The starting design is a nanobody that sits against a largely helical face of a bacterial enamine/imine deaminase. Every structure described here is a computed model of the two proteins together, and every outcome is a prediction drawn from such models rather than a measurement.

Target sequence: MIERIETGERSSKIVKHNGVVYLTGQVAEGDTIQEQVQTCLDKIDALLIQAGSSREQMLRVTVWLADMDDFAGLNEVWNAWVPTGHAPARACVNAKLARDVLKVEFMVDAAYE

Starting nanobody: EVQLVESGGGLVQAGGSLRLFCAASGFTSDKHLDAWLRQAPGKRREWVATIIDEEDITYADSVKDRFTISRDNAKNTVSLQMNSLKPEDTAIYFCARYNLRRRKDKNENSLYWGQGTQVTVSS

A model of the two together, with the target as the first chain:
């Protein structure tokens, strides 16, 4: 059975099915890559606990950067956040994002019980 | 030492009210997310409510309009006011805290759980 949480007209914030949680893409305001990344990770924490999951249960994380020069700044914040020994399968690639002010977007899949 | 300790559980008749408390101690960060979850016998742990600040509060549909989460930063406590209780609210209630600004050099976890407090609602 598919469970959808905080469902709007275009997306649900959380979709749960067959032991996997799918979080909607996360973007945030901020003047620097570090600010945007940190705010996105805060939002991901909130959605993970709401979904019955945790950082340790992340499976796949896709990261889109508007400018690959921000890769080091992204990793500064990411490396402090990710649990030791439980890093998800992460991909980080360049993409043009929906608005010019956005530097990063995250898409997270996680396990749940 | 970092701890979350729940209290306020007990036996209550349907339609009644109960207030749970979660005492937090030993945390160094002032940026955190607090939540209540519950686990009924033989079921998975279920999210109940989250508070990040007074403007960022969310509830599960099953408890919306009956439960109120609040936080007292001066006392370092999180509360869950539970009104109009039903037998299906019977569960062990856990508080949880995410350290949103975990410091890696302090060997802190990102997520902490309390031990749980039993709430039993009789018909």
């Amino acid at each position: 059975m598919i469970e959808r949480i905080e469902t709007g007209e275009r997306s649900s914030k959380i979709v749960k099915h067959n032991g996997v949680v799918y979080l909607t893409g996360q973007v945030a305001e901020g003047d620097t890559i570090q600010e945007q990344v940190q705010t996105c990770l805060d939002k991901i924490d909130a959605l993970l606990i709401q979904a019955g999951s945790s950082r340790e249960q992340m499976l796949r994380v896709t990261v889109w950067l508007a400018d690959m020069d921000d890769f080091a700044g992204l990793n500064e914040v990411w490396n402090a956040w990710v649990p030791t020994g439980h890093a998800p399968a992460r991909a980080c690639v360049n993409a043009k994002l929906a608005r010019d002010v956005l530097k990063v977007e995250f898409m997270v899949d996680a396990a749940y019980e | 030492e970092v701890q979350l300790v729940e209290s306020g559980g007990g036996l209550v008749q349907a339609g009644g009210s109960l207030r749970l408390f979660c005492a937090a101690s030993g945390f160094t960060s002032d940026k955190h997310l607090d939540a209540w979850l519950r686990q009924a016998p033989g079921k998975r742990r279920e999210w109940v409510a989250t508070i990040i600040d007074e403007e960022d509060i969310t509830y599960a549909d099953s408890v919306k309009d009956r439960f109120t989460i609040s936080r007292d930063n001066a006392k370092n406590t999180v509360s869950l006011q539970m009104n109009s209780l039903k037998p299906e609210d019977t569960a062990i209630y856990f508080c949880a805290r995410y350290n949103l600004r975990r410091r890696k050099d302090k060997n802190e976890n990102s997520l902490y759980w309390g031990q749980g407090t039993q709430v039993t609602v009789s018909s």

Residues are numbered sequentially along each chain, without an antibody numbering scheme. The binder's L33 and A35 in CDR1 and L37 in the framework gather around the target's I49, while framework W47 rests on neighboring Q50. CDR3 covers more polar ground, including the target's Q38, D42, D45 and R55, and reaches the backbone of A80 and V82. Each variant is made from, and compared with, the best design so far, called the working design.

## Variant 1: Y98R

Predicted affinity increases with Y98R in CDR3. The tyrosine lies against the target's D45 and R55. Arginine stays against R55 and adds a salt bridge to E56, which plausibly outweighs the cost of bringing like charges together. Elsewhere, binder L33 gains contact with D45, while binder R102 leaves the vicinity of R55 and loses its hydrogen bond to the V82 backbone. Y98R enters the working design.

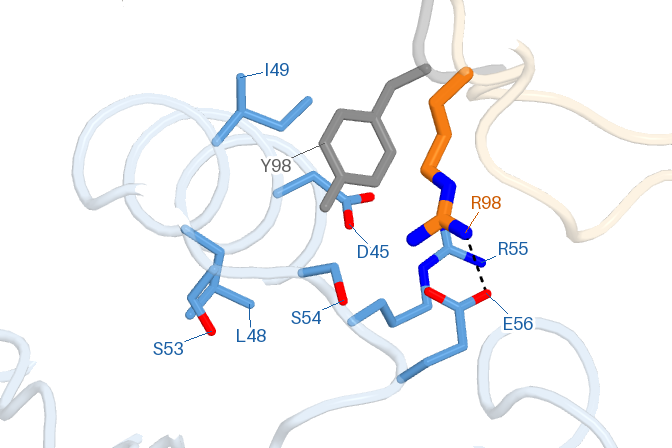
Y98R is shown with the old side chain in gray, the new one in orange, and target residues including D45, R55 and E56 in blue. Only one of the repeated predictions is pictured each time, with dashes for its possible hydrogen bonds; the text follows the consensus of the predictions, so the two can differ.

## Variant 2: L100I

The CDR3 swap L100I ranks far lower. Leucine rests against the target's D42, whereas the isoleucine variant cannot be placed reliably on the target. The two residues are isomers, but isoleucine branches nearer the backbone, which may distort the loop.

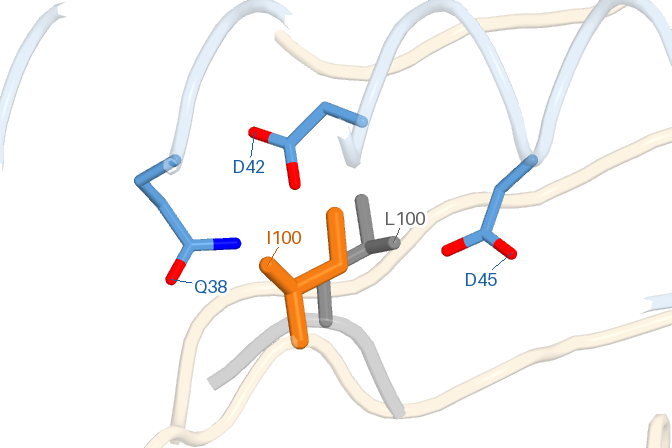
L100I is shown beside the target's Q38, D42 and D45.

## Variant 3: L33D

In CDR1, L33D is predicted to be very harmful. Leucine covers the target's D45, A46 and I49, and with aspartate no dependable complex emerges. A carboxylate here would probably both strip away nonpolar contact and repel D45.

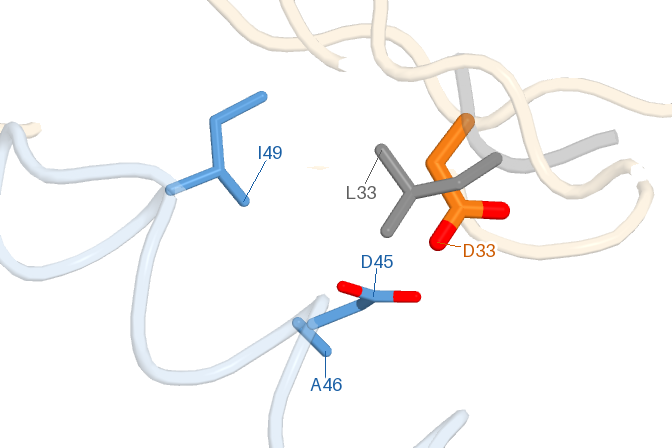
L33D appears with the target's D45, A46 and I49.

## Variant 4: N109F

Predicted affinity decreases sharply with N109F in CDR3. Asparagine forms hydrogen bonds to the target's R55 and to the backbone of W81 and V82. The phenylalanine side chain can make none of these and only grazes E56, a likely reason for the drop.

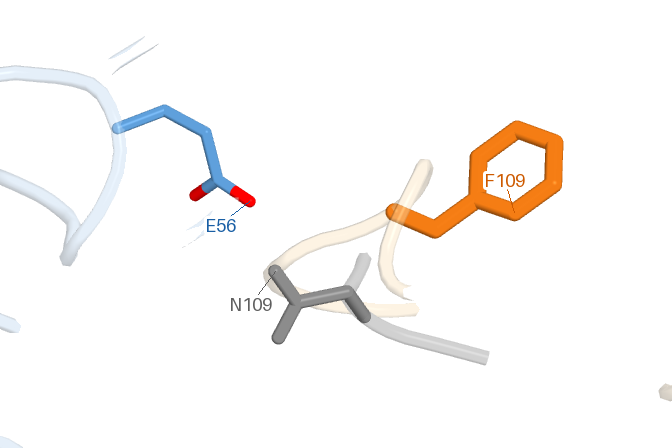
N109F is shown near the target's E56, with the old binder laid onto the new pose.

## Variant 5: S110R

S110R, also in CDR3, ranks far higher. Serine and arginine each only brush the target's E56, and the binder's R44 and R102 lose hydrogen bonds to the target backbone, so the contacts do not explain the gain. Longer-range attraction to E56 is one possibility. The working design now carries Y98R and S110R.

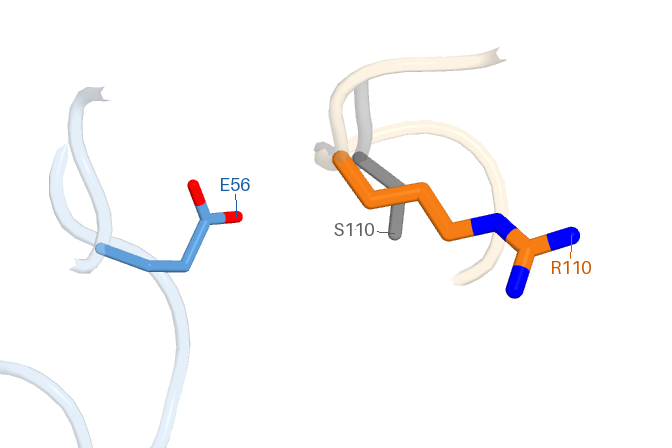
S110R appears next to the target's E56.

## Variant 6: L111N

The CDR3 swap L111N is predicted to impair binding severely. Leucine lies against the target's I49, whereas asparagine makes only glancing contact with S53 and S54. Binder L37 also loses I49, and binder N109 loses its bond to the W81 backbone. A polar residue here seems to loosen the hydrophobic cluster.

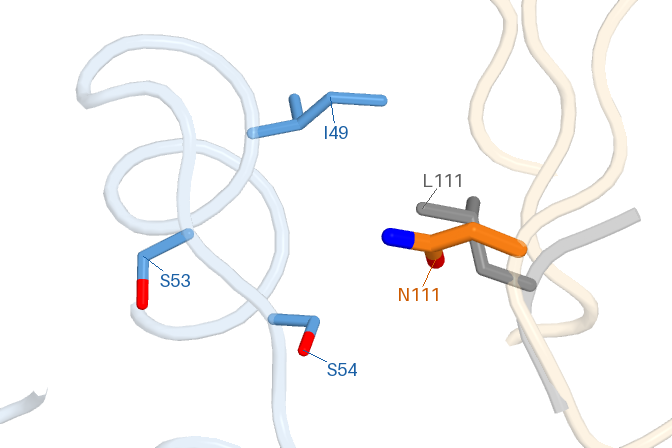
L111N is shown with the target's I49, S53 and S54.

## Variant 7: L33F, R98N and N109M

Together, L33F, R98N and N109M rank far worse. The swaps replace the leucine on the target's I49, the arginine paired with E56 and the asparagine bonded to R55 and W81. No convincing binding arrangement remains, and the damage cannot be assigned to any one swap.

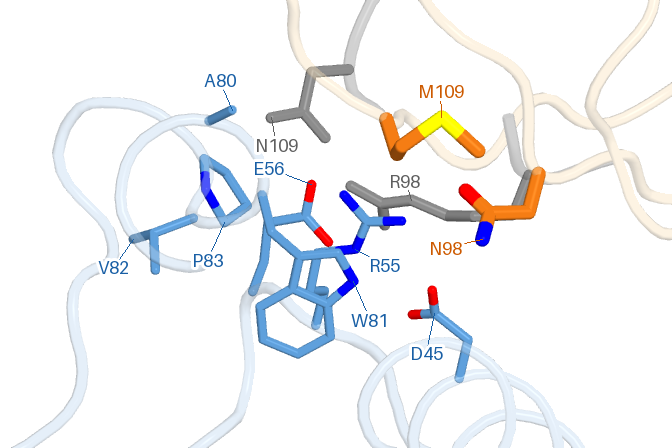
N109M and R98N are laid onto the earlier design's pose, near the target's D45, R55, E56 and W81.

## Variant 8: K31R, R98K and R101E

With K31R in CDR1 and R98K and R101E in CDR3, predicted affinity decreases greatly. R31 preserves the lysine's salt bridge to the target's D42, but K98 pairs with D45 instead of E56. E101 gives up the arginine's hold on Q38 and D42, as might be expected of an acid near an acid. The binder shifts, its K106 reaching the target's N79 and A80 while its N99 and N109 lose their hydrogen bonds to R55.

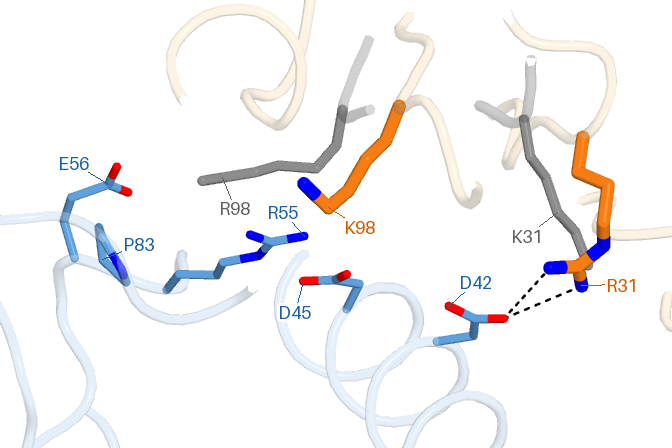
R98K and K31R appear with the target's D42, D45, R55 and E56.

## Variant 9: R102L, N109W and R110H

The CDR3 combination R102L, N109W and R110H ranks far lower. Binder positions 102 and 110 make little contact before or after. Tryptophan at 109 lies against the target's E56 and P83 but lacks the asparagine's hydrogen bonds. The binder moves, its R98 gaining a salt bridge to D45 and its L37 leaving I49. The result resembles that of N109F, although the other swaps may contribute.

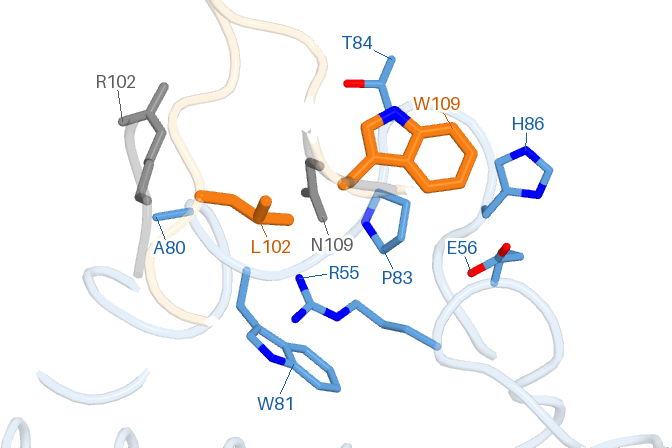
N109W and R102L are shown among the target's R55, E56, A80, W81 and P83.

## Variant 10: K31R, T58E and R103F

K31R, T58E and R103F are jointly predicted to be very harmful. R31 still pairs with the target's D42, and the other two positions previously had no stable contact. Now E58 in CDR2 sits near the target's like-charged E6, and F103 in CDR3 meets the target's V77, while binder R101 lets go of Q38 and D42. Repulsion or a rearranged loop could outweigh the added nonpolar contact.

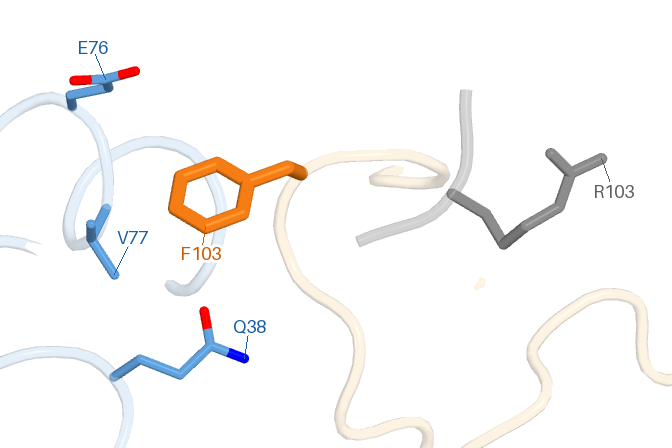
R103F is shown with the target's Q38, E76 and V77, the old binder laid onto the new pose.

## Variant 11: L33Y

L33Y ranks far worse than the working design. Leucine fits against the target's D45, A46 and I49, but tyrosine leaves the binder without a well-defined placement. Alongside L33D, this suggests that the site needs both nonpolar character and modest size.

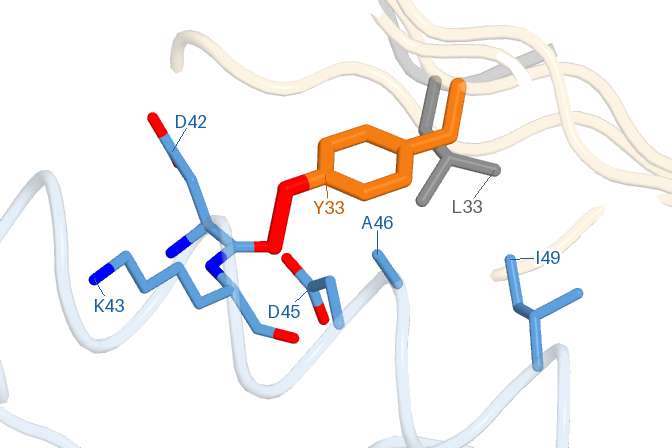
L33Y appears beside the target's D42, K43, D45, A46 and I49.

## Variant 12: K31R, R101G and R102P

The set K31R, R101G and R102P is predicted to be harmless, ranking about level with the working design. Glycine gives up the contacts with the target's Q38 and D42, and proline loses a faint touch on A80. R31 maintains a salt bridge to D42, and binder R44 regains its bond to the target's E113 backbone. The R101 contacts thus seem dispensable in this combination. The working design is unchanged.

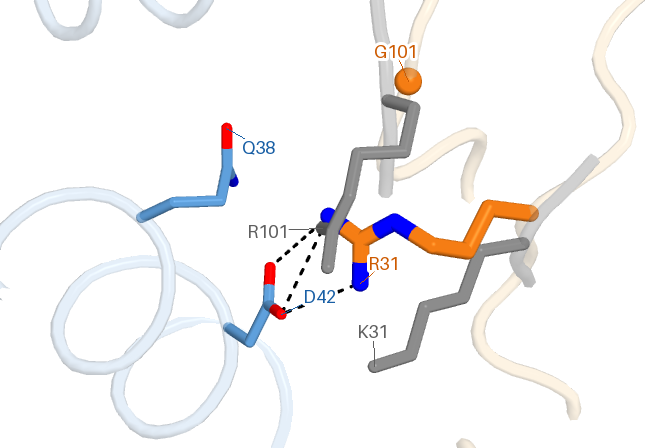
K31R and R101G are shown with the target's Q38 and D42.

## Variant 13: R101Y

On its own, R101Y ranks lower. Arginine lies along the target's Q38 and pairs with D42, while tyrosine finds no lasting partner. Since glycine was tolerated here in variant 12, either the bulky ring carries its own cost or the accompanying swaps there made up for the lost contacts.

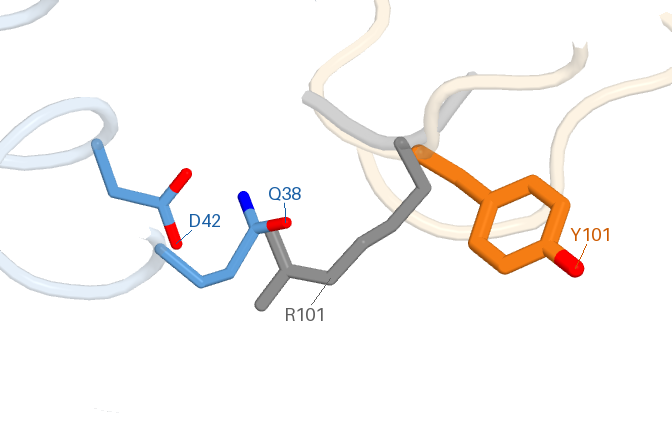
R101Y appears near the target's Q38 and D42.

## Variant 14: L100I

L100I, now in a design containing S110R, is predicted to impair binding greatly. Leucine here rests on the target's D45, and isoleucine again yields no trustworthy complex. The repeated result suggests that side-chain shape matters at this position, even when size is conserved.

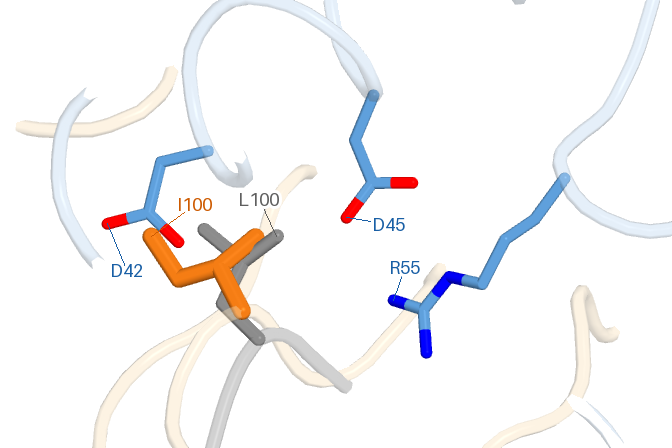
L100I is shown with the target's D42, D45 and R55.

## Variant 15: A35M, T50V and L100H

Predicted affinity decreases steeply when A35M, T50V and L100H are combined. The binder's A35 in CDR1 and T50 in CDR2 lie at the fringe of the target's I49, and its L100 contacts D45. After the swaps, the binder's placement is uncertain. Losing L100 is a plausible cause, but so is crowding near I49.

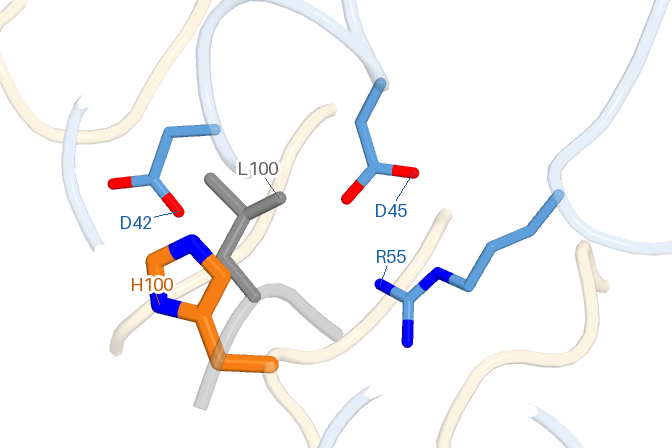
L100H is laid onto the earlier design's pose beside the target's D42, D45 and R55.

## Variant 16: K31R, R98Q and R102Y

The variant bearing K31R, R98Q and R102Y ranks far lower. R31 keeps the pairing with the target's D42, and Y102 settles against A80. Glutamine at 98 touches D45 but cannot form the salt bridge to E56. Binder L37 also loses I49, and binder R101 loses Q38 and D42. The result fits a preference for arginine at 98 without isolating it.

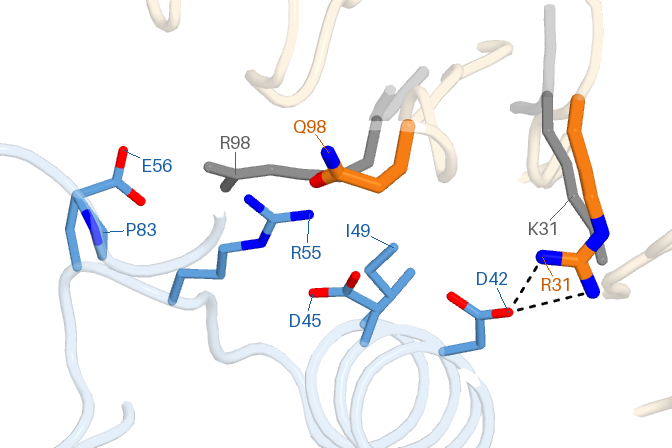
R98Q and K31R appear among the target's D42, D45, I49, R55 and E56.

## Variant 17: N99Q

N99Q in CDR3 is predicted to be harmful. The backbone of N99 forms a hydrogen bond with the target's R55, whereas glutamine only skims that residue. Because the lost bond belongs to the main chain, the longer side chain probably acts indirectly by changing how the loop lies.

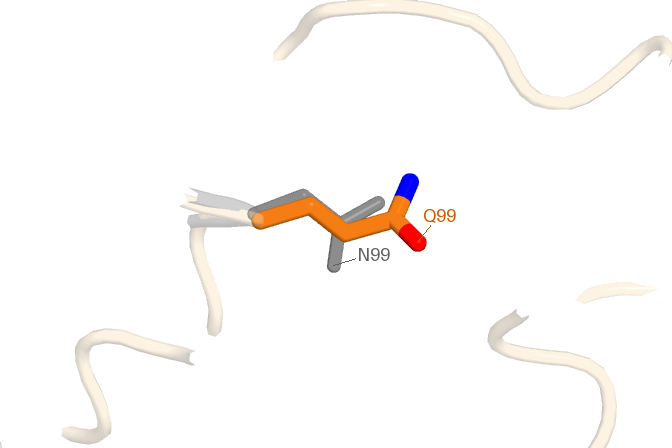
N99Q is shown with no target residue close enough to be drawn.

## Variant 18: H32Y, R102P and R110K

H32Y in CDR1, with R102P and R110K in CDR3, is predicted to improve binding. Neither residue at 32 holds a contact, and lysine at 110 keeps both the positive charge and the light touch on the target's E56. At 102, an arginine that scarcely reaches A80 gives way to a proline resting on the target's W81. That contact or a stiffer loop may help, but no swap can be credited alone. All three enter the working design.

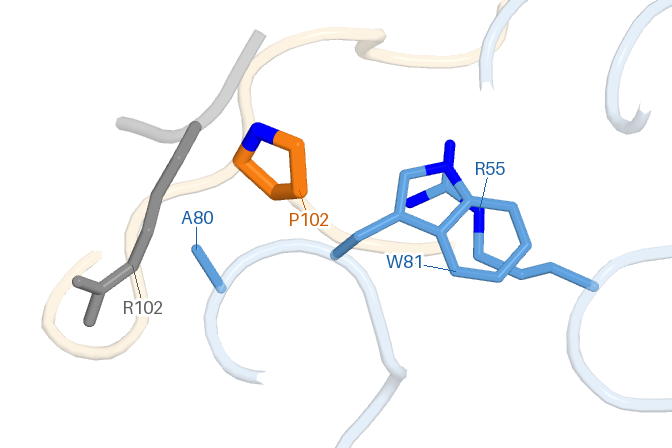
R102P appears with the target's R55, A80 and W81.

## Variant 19: N109H

N109H ranks far worse. Asparagine bonds to the target's R55 and W81 backbone and lies against P83, while histidine only brushes R55 and E56. The backbone of binder L100 also loses a hydrogen bond to Q38. Histidine can form hydrogen bonds too, so the site appears to depend on the size and geometry of the small amide.

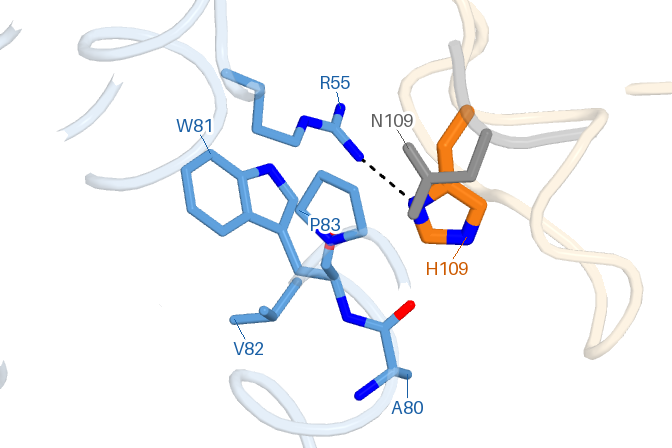
N109H is shown beside the target's R55, W81, V82 and P83.

## What the target wants from a binder

The best design is variant 18, which differs from the start by H32Y, Y98R, R102P and S110K. It ranks far higher than the starting nanobody, and its interface is modeled with confidence.

Final nanobody: EVQLVESGGGLVQAGGSLRLFCAASGFTSDKYLDAWLRQAPGKRREWVATIIDEEDITYADSVKDRFTISRDNAKNTVSLQMNSLKPEDTAIYFCARRNLRPRKDKNENKLYWGQGTQVTVSS

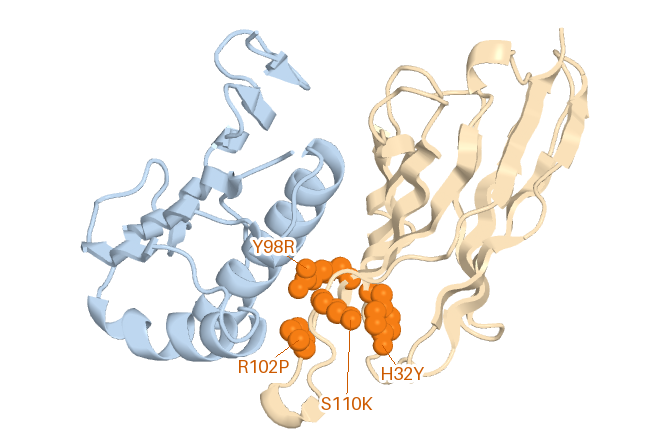
The whole final complex is shown with the target in pale blue, the binder in pale orange, and side chains that differ from the start as orange spheres.

The predictions favor a hydrophobic cluster around the target's I49, supplied by the binder's L33, A35, L37, W47 and L111. Leucine is preferred over an acid or an aromatic ring at 33, and over a polar amide at 111. It is also preferred at binder position 100, against the target's D42 and D45, where even isoleucine fares badly.

Around this core, the predictions favor precisely placed polar groups. On the binder, these are arginine at 98 to pair with the target's E56, asparagine at 109 to bond with R55 and the W81 backbone, and asparagine at 99, whose backbone meets R55. A positive residue at binder position 110 is favored despite little direct contact, and proline at 102 fits beside the target's W81. The binder's K31 and R101 both pair with D42, although R101 can be spared in at least one combination.

The changes to avoid, by these predictions, are rings at 109, replacements for the leucines at 33, 100 and 111, and probably anything that breaks the pairing with E56 or brings a negative charge near the target's acidic residues.